# Side-chain swaps in a nanobody against mouse cystatin-D

The target was mouse cystatin-D, a member of the cystatin family of cysteine protease inhibitors. The binding site covered one face of a helix, a neighbouring strand and nearby loops.

Target sequence: KQVVLGGVEPADPKDKEVQKVVKFAVRTYNDMDNDLYLSKPIRLMSASQQVVAGKNYYLKIELGRTTCTKTESNLVDCPFNEQPDQQKRVICNFQINVAPWLNKMSMTNFNCYNF

Starting nanobody (VHH) sequence: EVQLVESGGGVVQPGGSLRLSCAASGFTSSYSPSYWYRQAAGIERELIASINRGGSTAYVDSVKGRFTISRDNSENTMYLQMNSLRAEDTGLYYCARKVIPMENGAIPAKGATTYWGQGTLVTVSS

This is the structural model for those sequences.
Amino acid sequence: KQVVLGGVEPADPKDKEVQKVVKFAVRTYNDMDNDLYLSKPIRLMSASQQVVAGKNYYLKIELGRTTCTKTESNLVDCPFNEQPDQQKRVICNFQINVAPWLNKMSMTNFNCYNF
Amino acid sequence: EVQLVESGGGVVQPGGSLRLSCAASGFTSSYSPSYWYRQAAGIERELIASINRGGSTAYVDSVKGRFTISRDNSENTMYLQMNSLRAEDTGLYYCARKVIPMENGAIPAKGATTYWGQGTLVTVSS
């Protein structure tokens, strides 16, 4: 059975590079989002990878608003906001390219929707 | 070389109005969220308002309906119109801009940098 170059394959959530890509996706979401509050992952819904020029990661992440504002870069131990009128959850699809031999990572596409 | 300068602070009576300005210089054409913060004596700095490149705004409850954040893209200047001022609005007001880099249509892992002004003092007293 031949391996097809550039095929989309599952990515292991426990892999250290996948964990770094997830952290980057979340940080980028918080940087771009207009909300006054930080969001953090509720769950990683799916992760896929594809060999291209480097490697592409395709992540689907459910994010929830926390009780912490975007005051400084301090993100330590921000619980989810559990008040029904202040809860906010989104599902985001992220596309991230990684060139590990250059230690480079970039977000090439993302979109998010409320559910 | 990159600089944010606030102006427009002063002393005003309760119920009065002030308009703060935040002039930016040395920034490239990068567009990202901009913020107003305030700090009263003995209290930690409080985020009060934000505006993104697309013009979407957000406010904390304590200023909603009284304060308006806006921006003049041609002058690279951000404003905070403060109406119906109260004694508890007294404090040092800071503007901040978060710069999100773009390289070849993509957002690099380097991430955003936040720049701060030095603040302008607003005193609300009779």
């Amino acid at each position: 059975k031949q391996v097809v170059l550039g095929g989309v394959e599952p990515a292991d959530p426990k892999d250290k590079e996948v964990q770094k890509v997830v952290k980057f996706a979340v940080r980028t979401y918080n940087d771009m989002d207009n909300d006054l509050y930080l969001s953090k992952p509720i769950r990683l819904m799916s992760a896929s990878q594809q060999v291209v020029a480097g490697k592409n990661y395709y992540l689907k992440i459910e994010l929830g608003r926390t009780t912490c504002t975007k005051t400084e870069s301090n993100l330590v131990d921000c619980p989810f906001n559990e008040q029904p009128d202040q809860q906010k959850r989104v599902i985001c699809n992220f596309q991230i390219n990684v060139a590990p031999w250059l230690n480079k990572m970039s977000m090439t596409n993302f979109n998010c929707y409320n559910f | 070389e990159v600089q944010l300068v606030e102006s427009g602070g002063g002393v005003v009576q309760p119920g009065g109005s002030l308009r703060l300005s935040c002039a930016a210089s040395g920034f490239t054409s990068s567009y990202s969220p901009s913020y107003w913060y305030r700090q009263a004596a003995g209290i930690e700095r409080e985020l009060i308002a934000s505006i993104n490149r697309g013009g979407s705004t957000a406010y904390v409850d304590s200023v909603k309906g009284r304060f308006t954040i806006s921006r003049d893209n041609s002058e690279n200047t951000m404003y905070l119109q403060m109406n119906s001022l109260r004694a508890e609005d007294t404090g040092l007001y800071y503007c901040a801009r978060k710069v999100i880099p773009m390289e070849n249509g993509a957002i690099p892992a380097k991430g955003a940098t936040t720049y701060w002004g030095q603040g302008t003092l607003v005193t609300v007293s009779s």

All structures and binding outcomes were computed, not measured. Residues are numbered sequentially along each chain, not by an antibody scheme.

In the starting model, the binder's CDR3 loop paired with the target strand through backbone hydrogen bonds and laid side chains against the helix, where binder K98 formed a salt bridge with target D31. CDR2 and the framework met target loop residues N34, L36, K70 and T71. Each variant was made from the running best, initially this design.

## I107Y

I107Y placed far below the running best in predicted binding. In CDR3, I107 had rested against target T28 and M32 while its backbone hydrogen-bonded to target M107. Tyrosine left no reliable binding pose, suggesting that its ring was too large for the space between helix and strand.

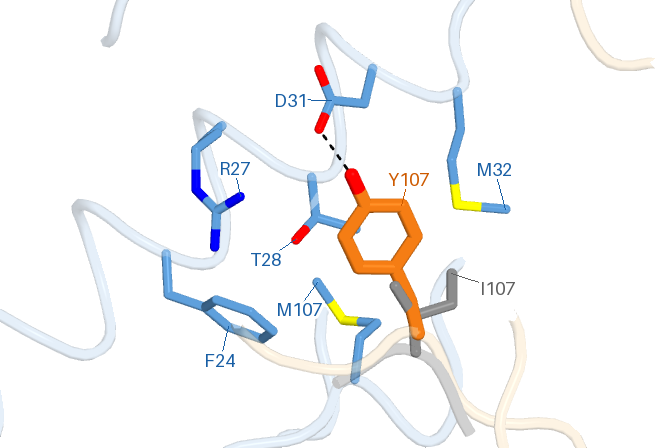
I107Y near target T28, M32 and M107, with the old side chain gray, the new one orange and target residues blue. In every panel, a dashed line is a polar contact in that particular model; some don't hold up in repeat predictions, and the text doesn't count them.

## M102F

With M102F, the binder was predicted to bind about as before. The CDR3 methionine had no lasting target contact, whereas phenylalanine leaned on target M32, as did binder Y31. The added hydrophobic contact brought no clear benefit, and the swap was not kept.

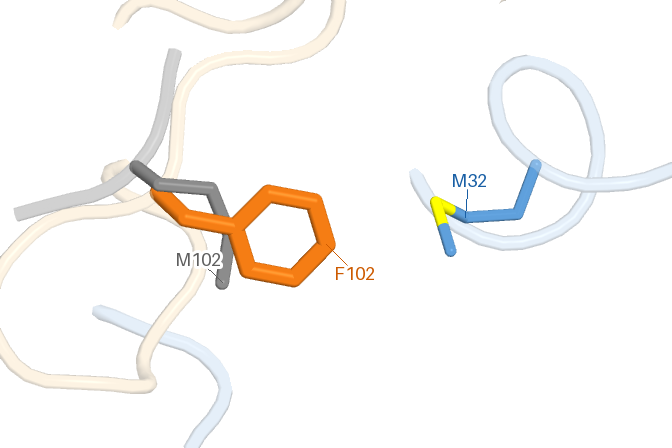
M102F beside target M32.

## I100Y

In the model, I100Y appeared to compromise binding severely. I100 in CDR3 had fitted against target D31 and M32, and the variant could not be placed with confidence. The end of the helix may suit a compact aliphatic group better than a bulky phenol.

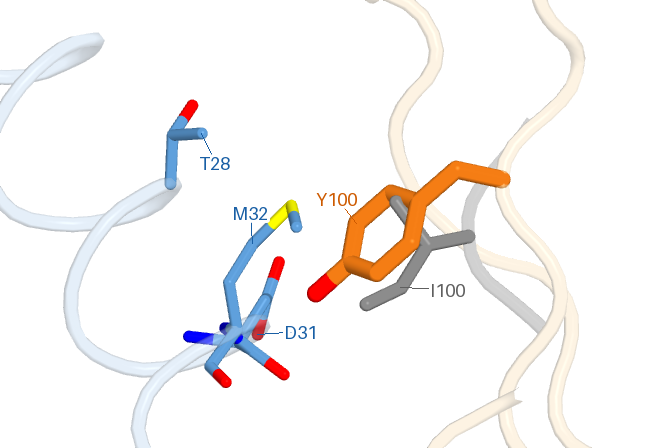
I100Y with target T28, D31 and M32.

## A109V

The prediction put A109V below the running best. Like alanine, valine at this CDR3 position touched target F24 and M105 and paired with the M105 backbone. A backbone hydrogen bond to target R27 appeared, as did a salt bridge from binder R45 to target E72, so the contacts did not explain the decline.

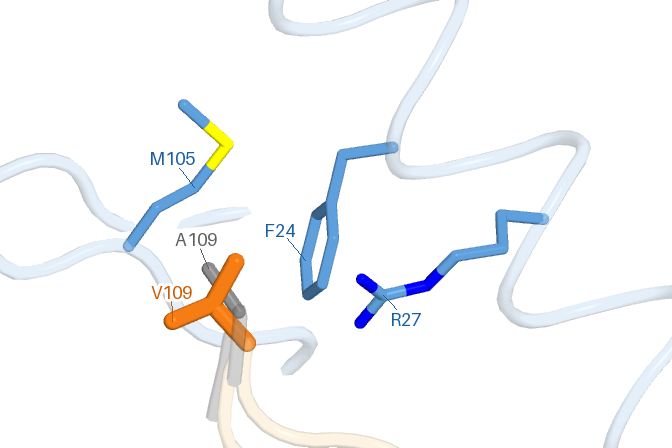
A109V among target F24, R27 and M105.

## A109D

With A109D, the binder was expected to hold the target slightly more tightly, and this variant became the running best. Aspartate preserved alanine's contacts with target F24 and M105, including the backbone pairing, and added a salt bridge to target R27. Matching that positive charge on the helix probably supplied the small gain.

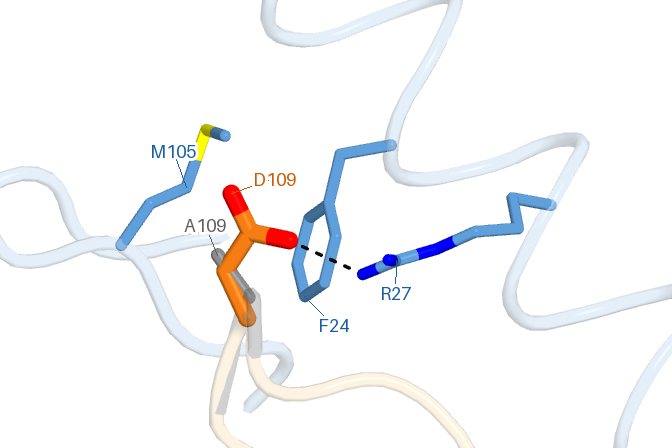
A109D among target F24, R27 and M105.

## A106V+D109M

A106V+D109M appeared to weaken modelled binding. In CDR3, V106 reached target S106 as well as the existing partner, T108. M109 stayed against target M105 but gave up the F24 contact and the R27 salt bridge. Those losses were a plausible cause, although neither swap was tested alone.

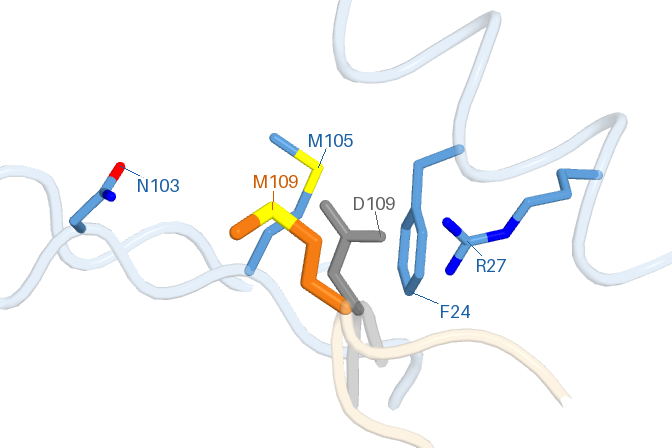
D109M with target F24, R27, N103 and M105.

## K110V

K110V fell far below the running best in predicted binding. The CDR3 lysine had only grazed target R27, yet valine left the complex without a dependable pose. So marginal a contact did not account for the drop.

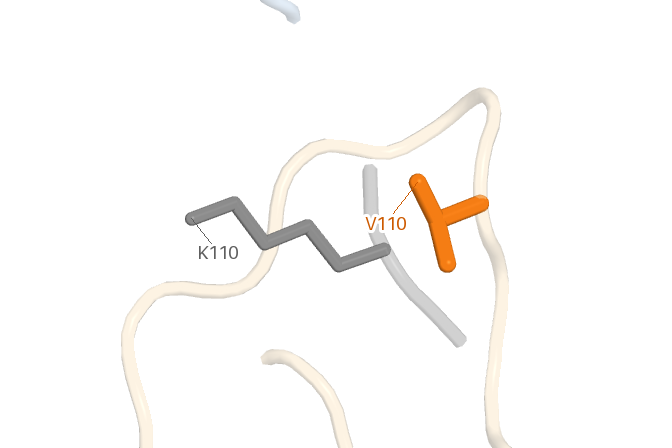
K110V, with no target residue close enough to be drawn.

## R53S

With R53S, the binder was predicted to bind far more loosely. R53 in CDR2 had no persistent partner on the target, but the serine variant gave no trustworthy pose. Again, the contacts offered no explanation.

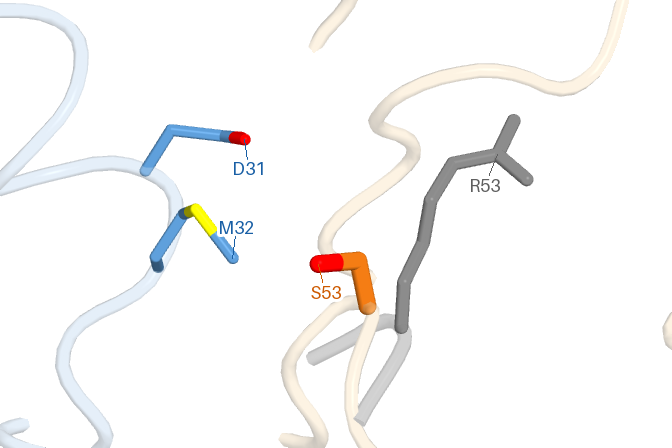
R53S near target D31 and M32, with the old binder laid onto the new pose.

## P108Y

P108Y appeared neutral in the model and was not kept. The CDR3 proline had brushed target F24, M105 and S106, while tyrosine lay against K104 and S106 on the target strand. This position apparently had room for an aromatic ring but gained little from one.

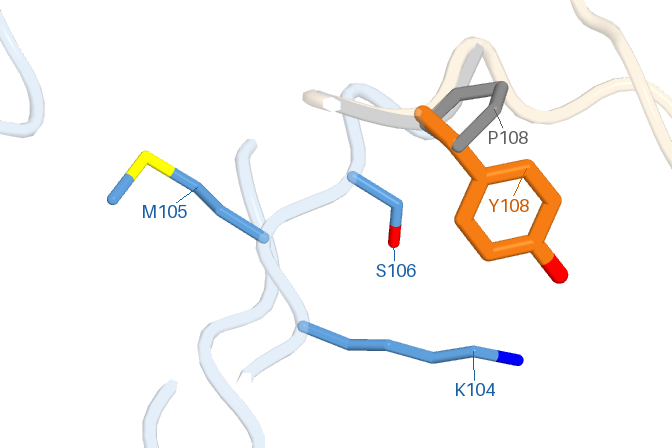
P108Y alongside target K104, M105 and S106.

## S56T

The prediction placed S56T level with the running best, and serine stayed. Both residues made a backbone hydrogen bond from CDR2 to target N34, an interaction that an extra methyl group would not be expected to disturb.

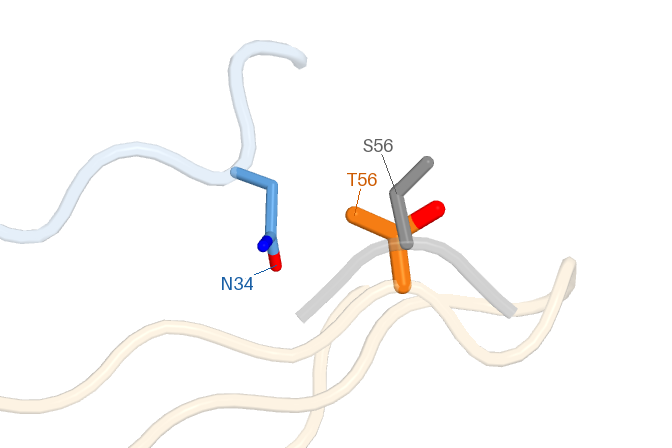
S56T beside target N34.

## T57Q+A58L

With T57Q+A58L, computed binding was slightly looser. In CDR2, Q57 lost threonine's faint contact with target N34, while L58 spread across target N34, D35 and L36, where alanine had met only L36. The backbone hydrogen bond from binder S56 to target N34 disappeared. That loss may have outweighed the wider packing, but it could not be assigned to either swap.

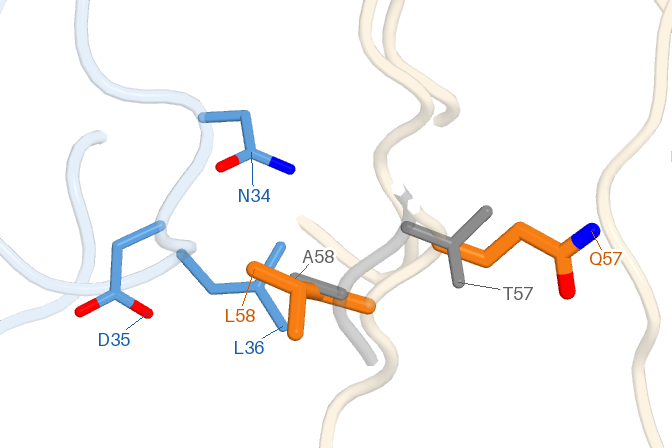
T57Q+A58L with target N34, D35 and L36.

## S50T+G111Y

S50T+G111Y appeared to impair predicted binding greatly. S50 in CDR2 had hydrogen-bonded to the backbone of target N34, and G111 in CDR3 had skimmed target R27 and D31. No credible pose remained. A tyrosine in place of glycine may have crowded the helix, though S50T could also have contributed.

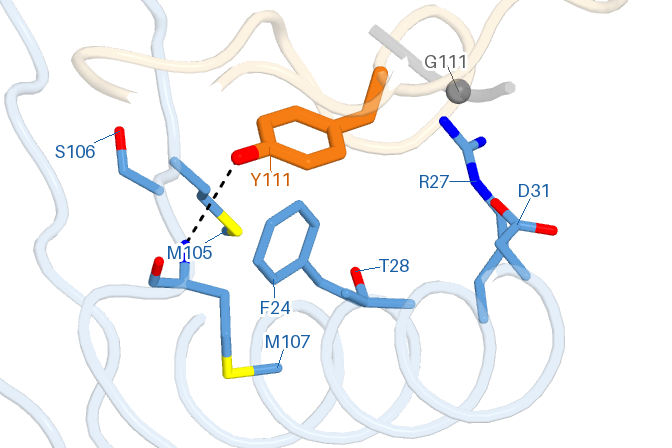
G111Y near target F24, R27, D31 and M105.

## D109G

D109G ranked far below the running best in modelled binding. Glycine removed the side chain that had touched target F24 and M105 and paired with R27, and the pose became uncertain. Since alanine had been only slightly behind aspartate, lost packing or a more flexible CDR3 seemed a likelier cause than lost charge alone.

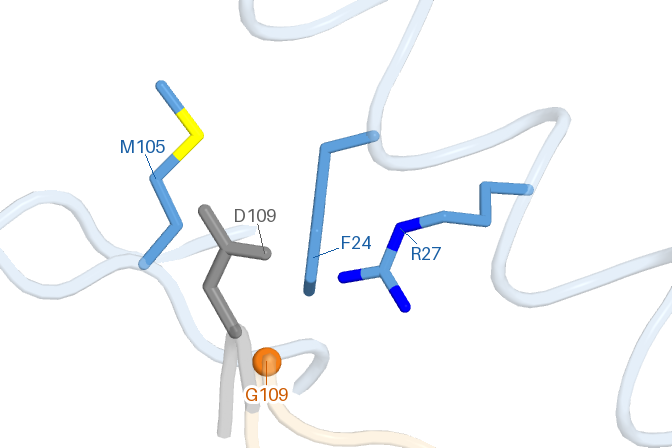
D109G among target F24, R27 and M105.

## R53S+D109A

With R53S+D109A, the binder was expected to bind much as before, and the pair was not adopted. S53, like arginine, had no stable target contact. A109 lost the salt bridge to target R27 but still touched F24 and M105. Elsewhere, binder E44 and R45 engaged target S73 and E72, while binder I107 left target M32. It was unclear why R53S was tolerated here but not alone.

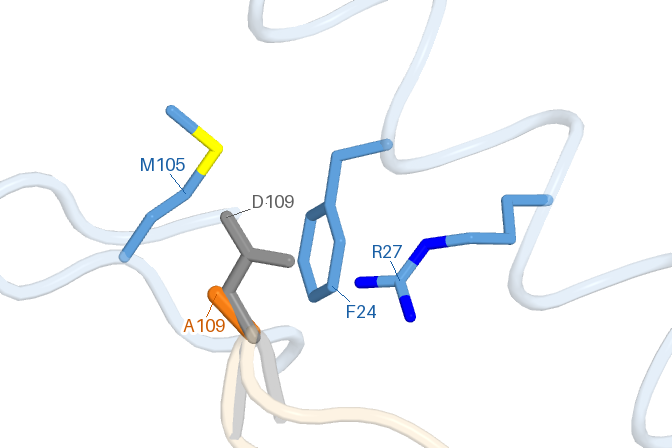
D109A among target F24, R27 and M105.

## R53S+K110V

R53S+K110V appeared to boost predicted binding slightly, and both swaps joined A109D in the running best. Neither new residue held a steady contact with the target. Binder L47 gained a contact with target K70, and binder A112 lost one with target D31. These shifts did not explain why two swaps that fared so poorly apart gave a gain together.

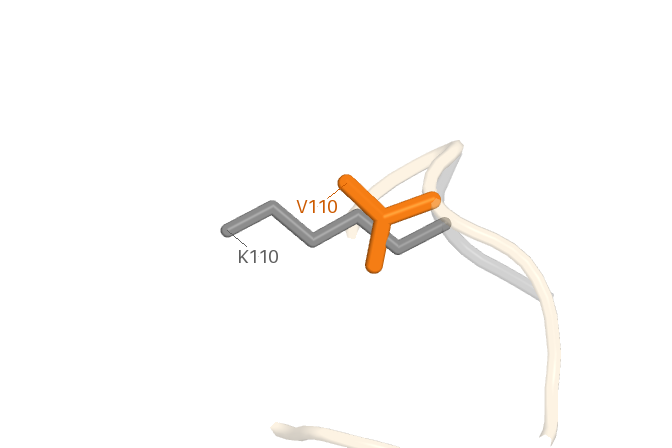
K110V, with no target residue near enough to be shown.

## P33V

The prediction placed P33V far above the running best, and the swap was carried forward. In CDR1, proline had scarcely reached target D31, whereas valine settled against target N34. Binder K98 gained hydrogen bonds to the backbone of target N30 and D31, although it also came near the like-charged target K70. Replacing the rigid proline with a small nonpolar residue may have let the binder seat more closely on the end of the helix.

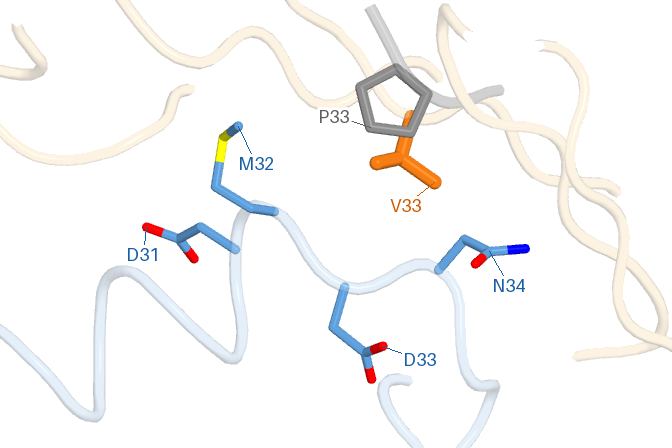
P33V with target D31, M32, D33 and N34.

## V33R

With V33R, the binder was predicted to bind far more loosely, so valine stayed. Arginine reached beyond valine's contact with target N34, lying along target M32 to N34 and hydrogen-bonding to N34 and the backbone of D31 to D33. However, it brought positive charge close to target K70, and binder K98 lost its packing against target D31 and its bonds to the N30 and D31 backbone. Repulsion and displacement of K98 probably outweighed the new contacts.

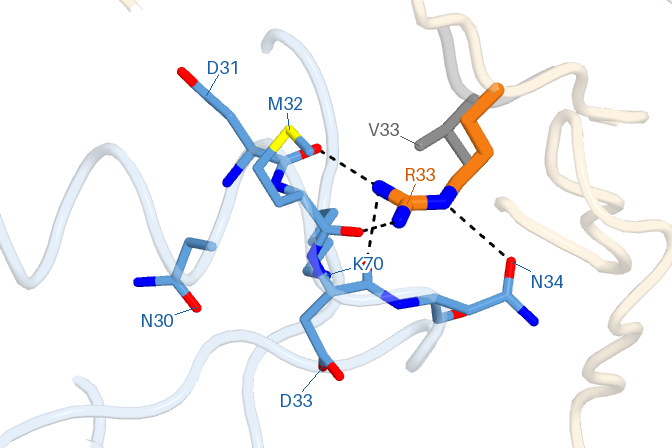
V33R with target N30, D31, M32, D33, N34 and K70.

## The final design

The best design carried P33V+R53S+A109D+K110V. Its predicted binding was far better than that of the start, and its interface was modelled with confidence.

Final sequence: EVQLVESGGGVVQPGGSLRLSCAASGFTSSYSVSYWYRQAAGIERELIASINSGGSTAYVDSVKGRFTISRDNSENTMYLQMNSLRAEDTGLYYCARKVIPMENGAIPDVGATTYWGQGTLVTVSS

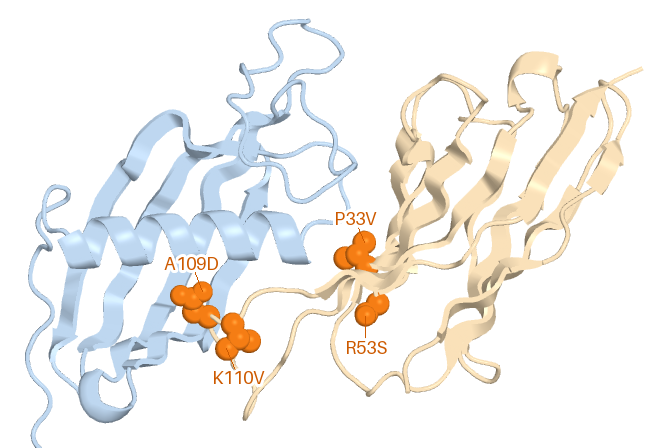
The final complex, with the target pale blue, the binder pale orange and side chains that differ from the start as orange spheres.

## What cystatin-D wants from a binder

The predictions favored a CDR3 that paired its backbone with target M105 and M107 and set compact side chains against the helix. Isoleucines at binder positions 100 and 107 covered target M32, and tyrosine was strongly disfavored at both. Position 109 did best with aspartate, which touched target F24 and matched R27. Alanine was close behind, valine worse and glycine far worse.

At the end of the helix, the largest predicted gain came from valine at binder position 33, lying against target N34 while binder K98 engaged target N30 and D31. A long, positive side chain at position 33, near target K70, was one to avoid. In CDR2, the models favored keeping small residues at 50, 56 and 58, which hydrogen-bonded to target N34 or touched L36, although the evidence at 50 and 58 came only from paired swaps.

More contact did not by itself improve predicted binding, as aromatic residues at binder positions 102 and 108 showed. Swaps at 53 and 110 depended on which other swaps accompanied them, and supported no general side-chain preference.